Side-chain swaps in a nanobody against a SpoVT-AbrB domain-containing protein

The target was a SpoVT-AbrB domain-containing protein from Methanosarcinaceae.

Target sequence: MIPAFSIDEKVRAYIRKSGKDFRLSTSPDGPVLLPIEEISPKSSDIKILIGSNILYVSKLQAKYIKKIDWPMVERYLNSSGESKA

Starting nanobody, numbered sequentially along the chain: EVQLVESGGGVVQPGGSLRLSCAASGFTFSDYRFYWYRQAAGIERELIASINTGGGTYYVDSVKGRFTISRDNSENTMYLQMNSLRAEDTGLYYCAALYSIYERVVDGEPGDYWGQGTLVTVSS

Modelled complex:
């Protein structure tokens, strides 16, 4: 199975270094990548192995998303306090 | 030839503890993520815990704080320490291994190799 969306290299690099698995979710400001401790993956999710970590994307979101980009990671970092202004 | 062999299952009273082992052979253990799944009667097999190649762990809410997944790369063995066992923990426990060196799409349940399972019974 080949996903219809792409993943920006900055996102891939972040996931590889993070040591965490992520799932694509939604927020009031748009799509966001969240650790799977915050949003449990489903068995039906598309799973993308990036280094030792997995990015999960629901089948529904995979139909609509064109790209997984840095703003999606940035929204998580802002809410997690790593990038608090 | 790849083999995953679970052991350590048995019958235990509620509140008791068990330690499961998953002994692996036939591949480079340190290149793999490992998972514990369980299957109770009448329920689909469910992921309960995972451990990545760097030792990072994940637990579903129902076992968090009670179960601990670990790995010993020198012994080619993954473990599940189960404490404070409850009747709902009864089921067949499977280990699974996923090759994790290259980026790829994983279809279906994330396991290149699966064990045969070890039975855990928590009698009430």
């Amino acid at each position: 199975m080949i996903p219809a969306f792409s993943i920006d290299e900055k996102v891939r690099a972040y996931i590889r270094k993070s040591g965490k698995d992520f799932r694509l979710s939604t927020s009031p400001d748009g799509p966001v990548l969240l650790p799977i401790e915050e949003i449990s993956p489903k068995s039906s999710d598309i799973k993308i192995l990036i280094g030792s970590n997995i990015l999960y994307v629901s089948k529904l979101q995979a139909k609509y998303i064109k790209k997984i980009d840095w703003p999606m990671v940035e929204r998580y970092l802002n809410s997690s306090g790593e990038s608090k202004a | 030839e790849v083999q995953l062999v679970e052991s350590g299952g048995g019958v235990v009273q509620p509140g008791g503890s068990l330690r499961l082992s998953c002994a692996a052979s036939g591949f480079t253990f340190s290149d793999y993520r490992f998972y514990w799944y369980r299957q109770a009667a009448g329920i689909e097999r469910e992921l309960i815990a995972s451990i990545n190649t760097g030792g990072g762990t994940y637990y579903v809410d129902s076992v968090k704080g009670r179960f601990t997944i670990s790995r010993d790369n020198s012994e080619n063995t993954m473990y599940l320490q189960m404490n404070s066992l409850r009747a709902e923990d009864t089921g067949l426990y499977y280990c699974a291994a996923l090759y994790s060196i290259y980026e790829r799409v994983v279809d279906g349940e994330p396991g290149d190799y699966w064990g045969q399972g070890t039975l855990v019974t928590v009698s009430s």

All structures and outcomes were computed rather than measured, with each effect obtained by comparing predicted interfaces.

The first design carried D107P in the binder's CDR3 loop and was predicted to bind far less strongly than the starting nanobody, which served as the reference. Asp107 had only grazed target Met1, and the variant could not be placed reliably on the target. Proline may have restricted the loop's shape in this sequence.

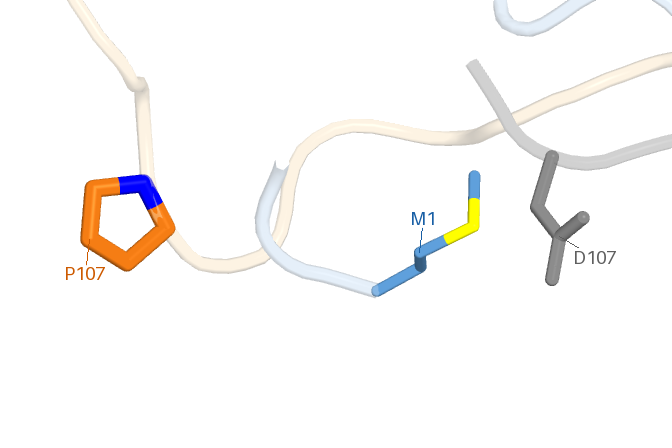
D107P near target Met1, overlaid on the earlier pose, with the old side chain gray, the new one orange and target residues blue. Only one of the repeated predictions is pictured each time, with dashes for its possible hydrogen bonds; the text counts only contacts that most of the models share.

With P110K, the modelled binder appeared to bind much less tightly than the reference. Pro110 had rested against target Lys47. No dependable complex emerged, but a second lysine there would plausibly bring charge repulsion.

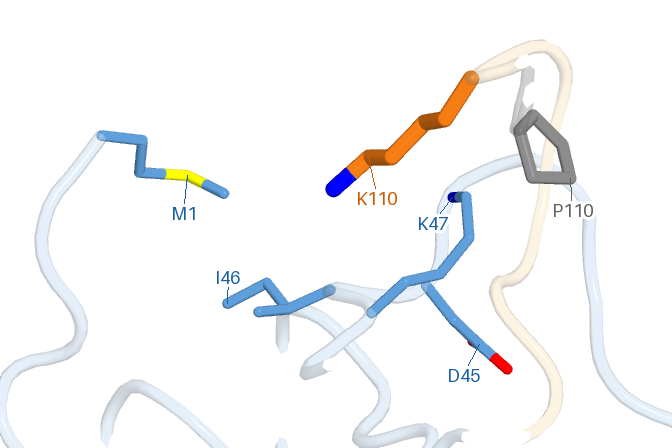
P110K on the earlier pose, near target Asp45, Ile46 and Lys47.

For the design combining G56R, D107P and G111V, affinity was estimated to be far below that of the reference. Neither glycine had made steady contact, and the new arrangement was uncertain. D107P had been costly alone, so the result said little about the other swaps.

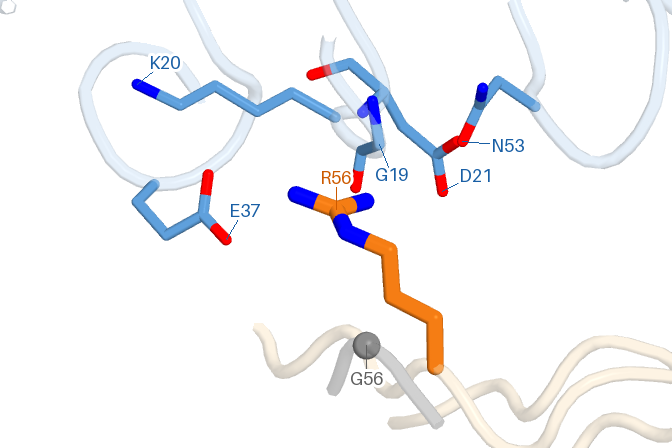
G56R near target Lys20, Asp21 and Glu37.

Bearing Y99N, Y102K and G108A, the binder was predicted to bind far less strongly. Both tyrosines had brushed target Leu49, while the backbone of Gly108 had hydrogen-bonded to target Lys47. The new contacts were unresolved, and this design alone could not separate the effects.

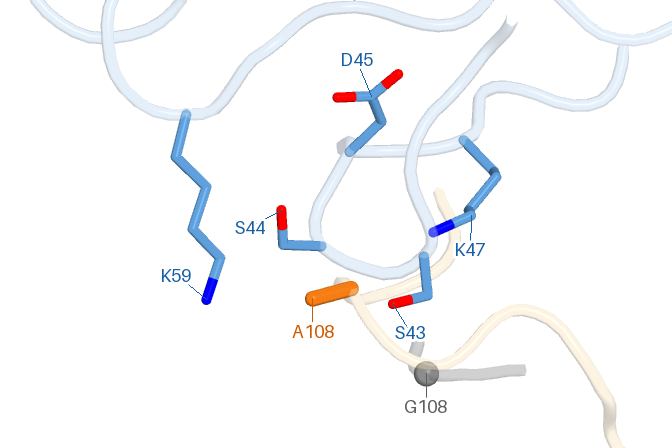
G108A near target Ser43, Asp45 and Lys47.

With Y35F, N52Q and R104L, computed binding appeared much less tight. Binder Tyr35 had skimmed target Ile54, and binder Asn52 had hydrogen-bonded to the backbone of target Gly19 and touched target Ser52. Arg104 had lain against target Leu49, their backbones hydrogen-bonded. Leucine could in principle keep that bond, but no reliable structure showed what was lost.

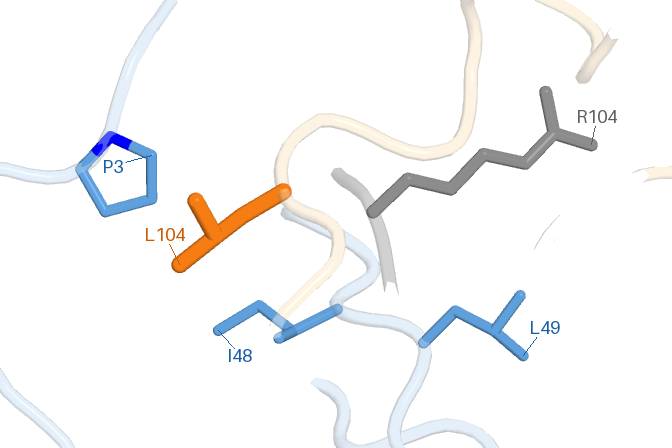
R104L beside target Pro3, Ile48 and Leu49.

The affinity of the design with Y99G, E103D and G108N was estimated to be far lower than the reference's. Besides altering Tyr99 and Gly108, it shortened Glu103, which had formed a salt bridge with target Arg12 and leaned on target Ile50. Aspartate keeps the charge but may fall short of its partner, though the accompanying swaps and an uncertain pose left this untested.

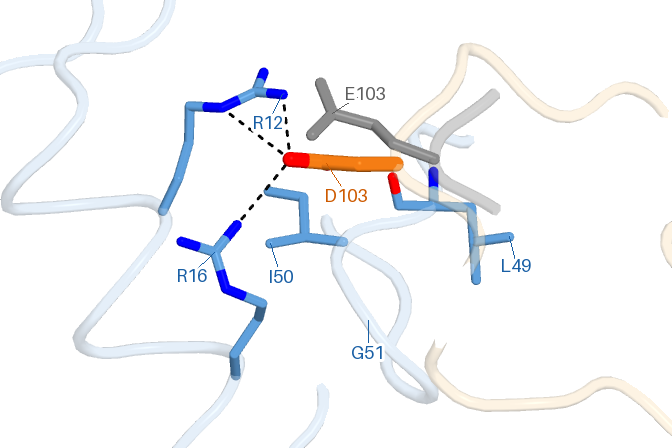
E103D near target Arg12, Arg16 and Ile50.

Bearing E109G alone, the binder was expected to bind far less strongly. Glu109 had no steady target partner and the variant had no trustworthy pose, so contacts did not explain the drop.

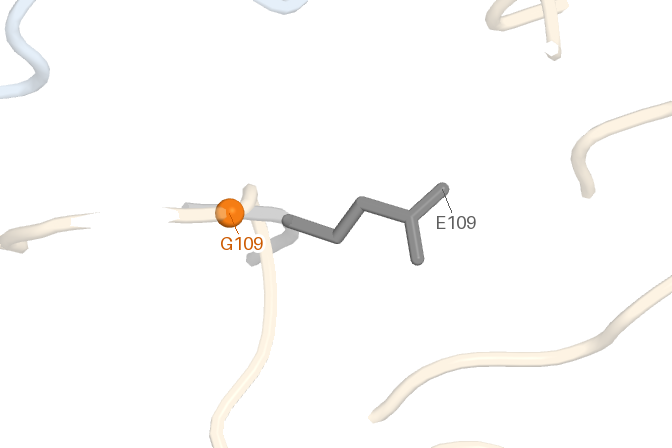
E109G, with no target residue close enough to draw.

With R33V, Y99N and P110D, the binder appeared to bind much less tightly in the prediction. Arg33, in CDR1, had engaged the target through a salt bridge to Asp21, a hydrogen bond to the Ser52 backbone and packing against Ile54. Valine's side chain can make neither polar interaction. That was a likely cost, but the complex was unresolved and the other swaps may have contributed.

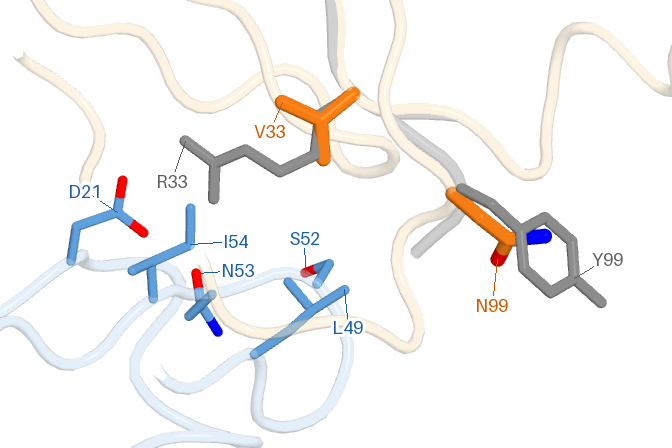
R33V and Y99N on the earlier pose, near target Asp21, Leu49 and Ile54.

The G108A design's affinity was estimated to be far below that of the reference. Gly108 had reached target Lys47 through its backbone, and adding just a methyl group left no convincing complex. The loop probably needed the space or the backbone angles that glycine allows.

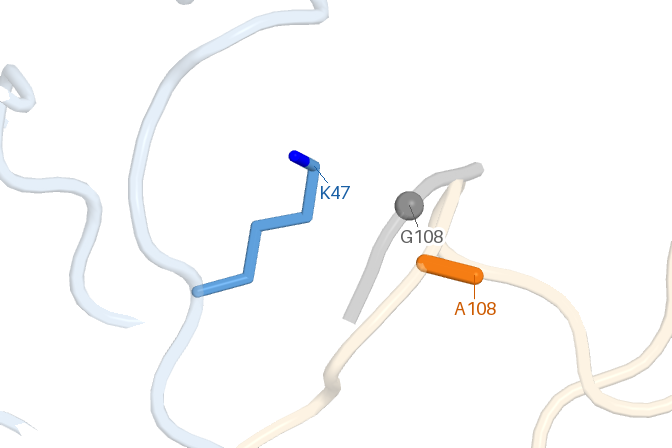
G108A beside target Lys47.

Bearing N52L, L98A and V106R, the binder was predicted to bind much less strongly. These swaps removed the polar amide of Asn52, trimmed Leu98 where it had met target Leu49, and put a positive charge where Val106 had paired backbones with target Lys47. Any of them could have hurt, and the new contacts could not be established.

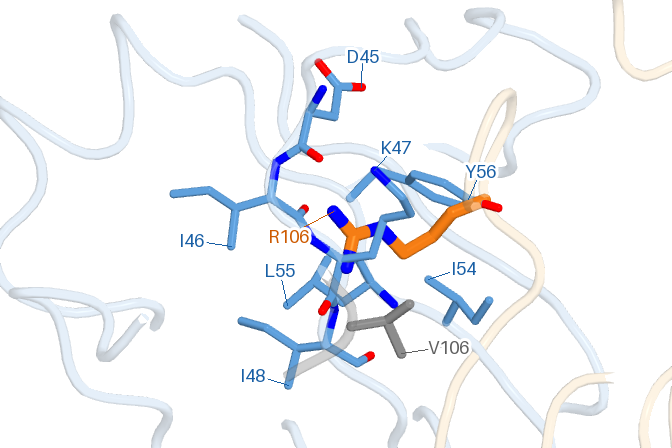
V106R on the earlier pose, near target Ile46, Lys47 and Ile48.

With P110D, the modelled binder appeared to bind about as tightly as the reference, which was retained. Packing against target Lys47 gave way to a salt bridge with it, apparently an even trade. Set beside P110K, this suggested that the position tolerated negative charge much better than positive.

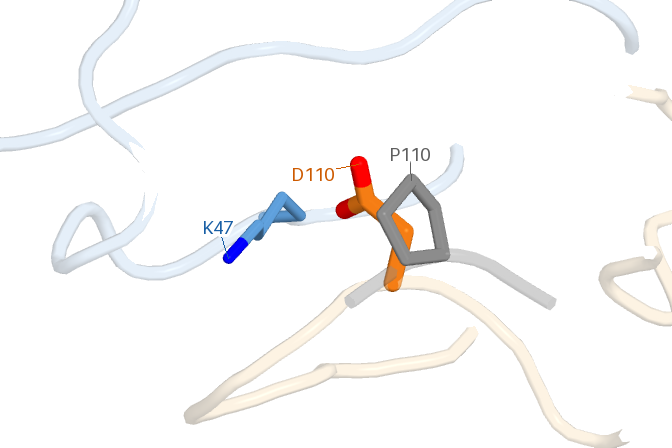
P110D beside target Lys47.

The Y58M design's affinity was estimated to be lower than the reference's. Tyr58, in CDR2, had packed against target Ile36. Methionine's placement was uncertain, but its flexible chain may have been a poor substitute for a broad ring.

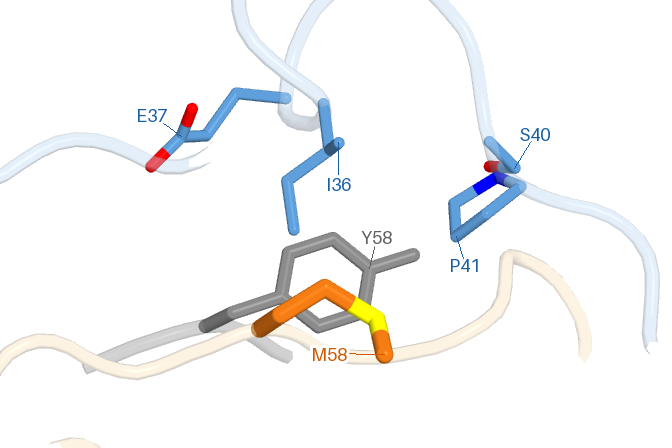
Y58M near target Ile36, Glu37, Ser40 and Pro41.

Bearing S100G, the binder was expected to bind far less strongly. Ser100 had made only glancing contact with target Leu49, Gly51 and Ser52, and the variant had no clear pose. So large a loss may have reflected a role in holding CDR3 in shape.

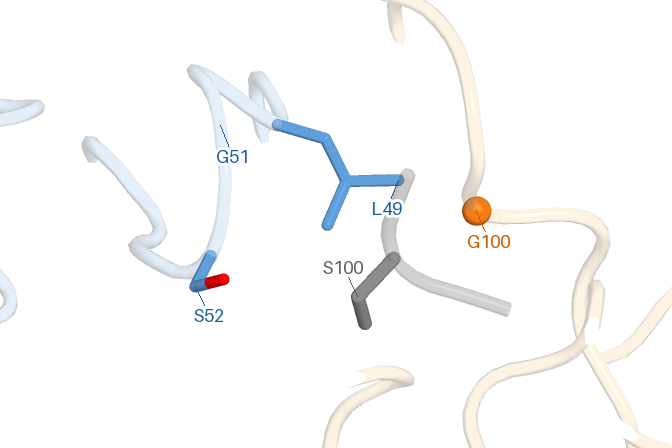
S100G near target Leu49, Gly51 and Ser52.

With V105Y, predicted binding appeared less tight. Val105 had sat against target Pro3. Tyrosine may have been too bulky there, although no dependable structure confirmed a clash.

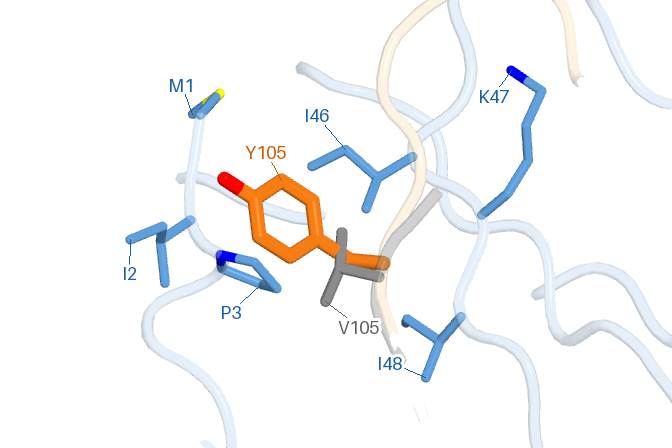
V105Y near target Pro3, Ile46 and Ile48.

With G56R alone, affinity was estimated to be higher than that of the reference. Where glycine had made no steady contact, Arg56 formed a salt bridge with target Glu37 and packed along target Lys20. These gains presumably outweighed the lysine's nearby positive charge. This design became the reference, carrying G56R forward.

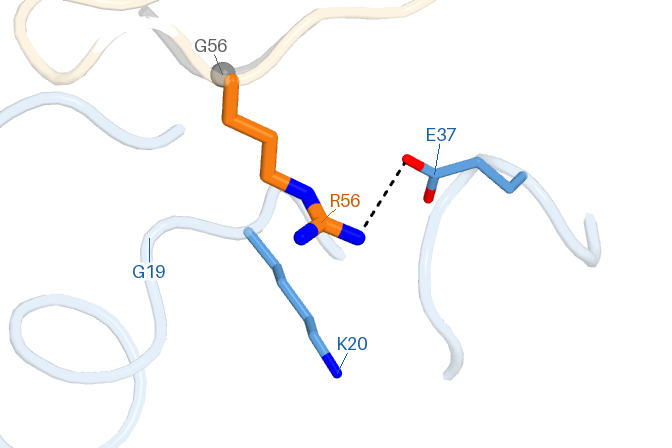
G56R beside target Gly19, Lys20 and Glu37.

Bearing S100L, Y102K and G108A in addition, the binder was predicted to bind far less strongly than the new reference. In that reference, Ser100 had packed against target Leu49, Tyr102 had grazed it, and Gly108 had kept its bond to target Lys47. The variant could not be positioned reliably, and G108A, already damaging alone, was a plausible contributor.

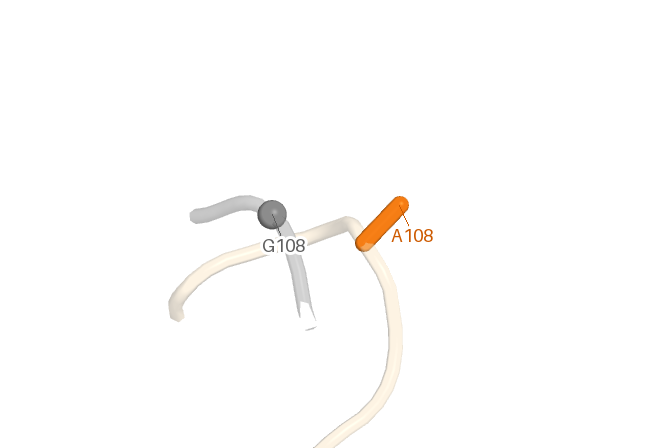
G108A on the earlier pose, with no target residue close enough to draw.

With G108A, E109G and P110E, the modelled binder appeared to bind much less tightly. Gly108 and Pro110 had both contacted target Lys47, while Glu109 had no steady partner. Glu110 might have paired with that lysine, but no credible complex emerged, and the loss of Gly108 was again a suspect.

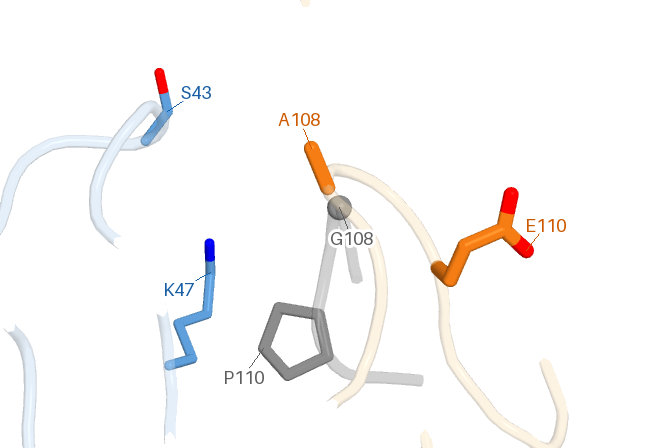
G108A and P110E on the earlier pose, near target Ser43 and Lys47.

For the design adding I101G, D107P and E109G, affinity was estimated to be far higher than that of the reference, and all three swaps were kept. Position 101 still made no steady contact. Pro107 packed against target Met1, which aspartate had only grazed, and the previously unengaged position 109 now hydrogen-bonded through its backbone to target Lys47 and the backbone of target Ser43.

Contacts shifted elsewhere too. Binder Tyr35 gained a hydrogen bond to target Tyr56, and the binder's framework residues Tyr37 and Leu47 settled against target Ser43 and Pro41, respectively. Binder Asn52 lost hydrogen bonds to target Gly19 and Asn53, and binder Thr53 lost one to target Ser52. D107P and E109G had each fared very poorly alone in the starting sequence, so their effect seemed to depend on context. Together with I101G, and with Arg56 present, they may have let CDR3 adopt a better-fitting shape, but no single swap could be credited.

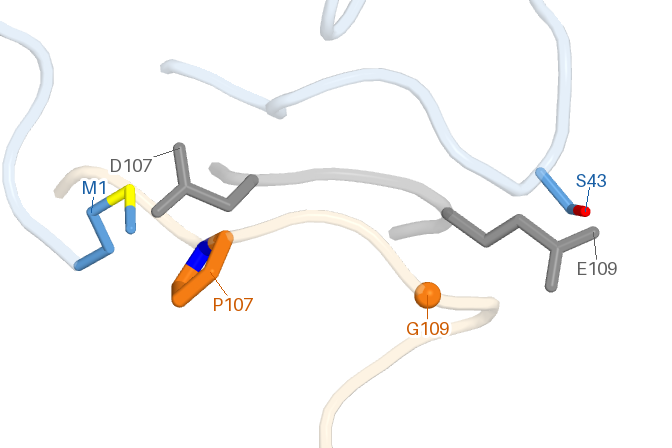
E109G and D107P near target Met1 and Ser43, with the earlier binder overlaid on the variant's pose.

This design, carrying G56R, I101G, D107P and E109G, was the best overall. It was predicted to bind far more strongly than the start, with moderate confidence in its interface.

Final sequence: EVQLVESGGGVVQPGGSLRLSCAASGFTFSDYRFYWYRQAAGIERELIASINTGGRTYYVDSVKGRFTISRDNSENTMYLQMNSLRAEDTGLYYCAALYSGYERVVPGGPGDYWGQGTLVTVSS

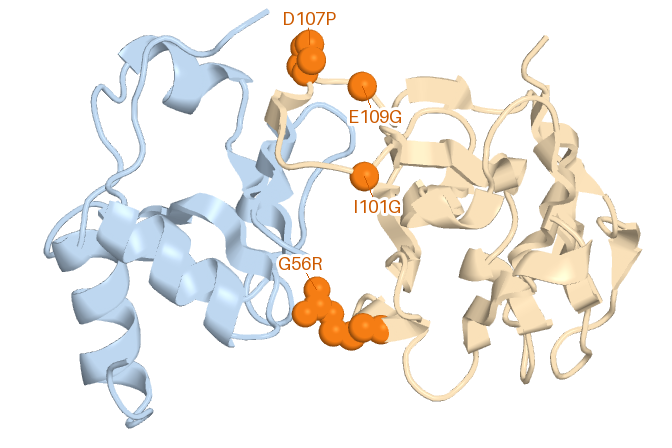
The whole final complex, with the target pale blue, the binder pale orange and side chains that differ from the start as orange spheres.

Against this target, the predictions favored a CDR3 that paired with the target's strand, with the backbones of binder Arg104 and Val106 bonded to target Leu49 and Lys47. Nonpolar Leu98 and compact Val105 packed alongside, and the long acidic Glu103 reached target Arg12 and Arg16. Outside CDR3, they favored arginines at binder positions 33 and 56, both paired with target Asp21 in the final complex, and an aromatic Tyr58 against target Ile36 and Pro41.

They also favored keeping binder Gly108 and Ser100, and introducing Gly101, Pro107 and Gly109 as a set. They disfavored lysine at 110, a bulky ring at 105, methionine at 58, and either D107P or E109G on its own.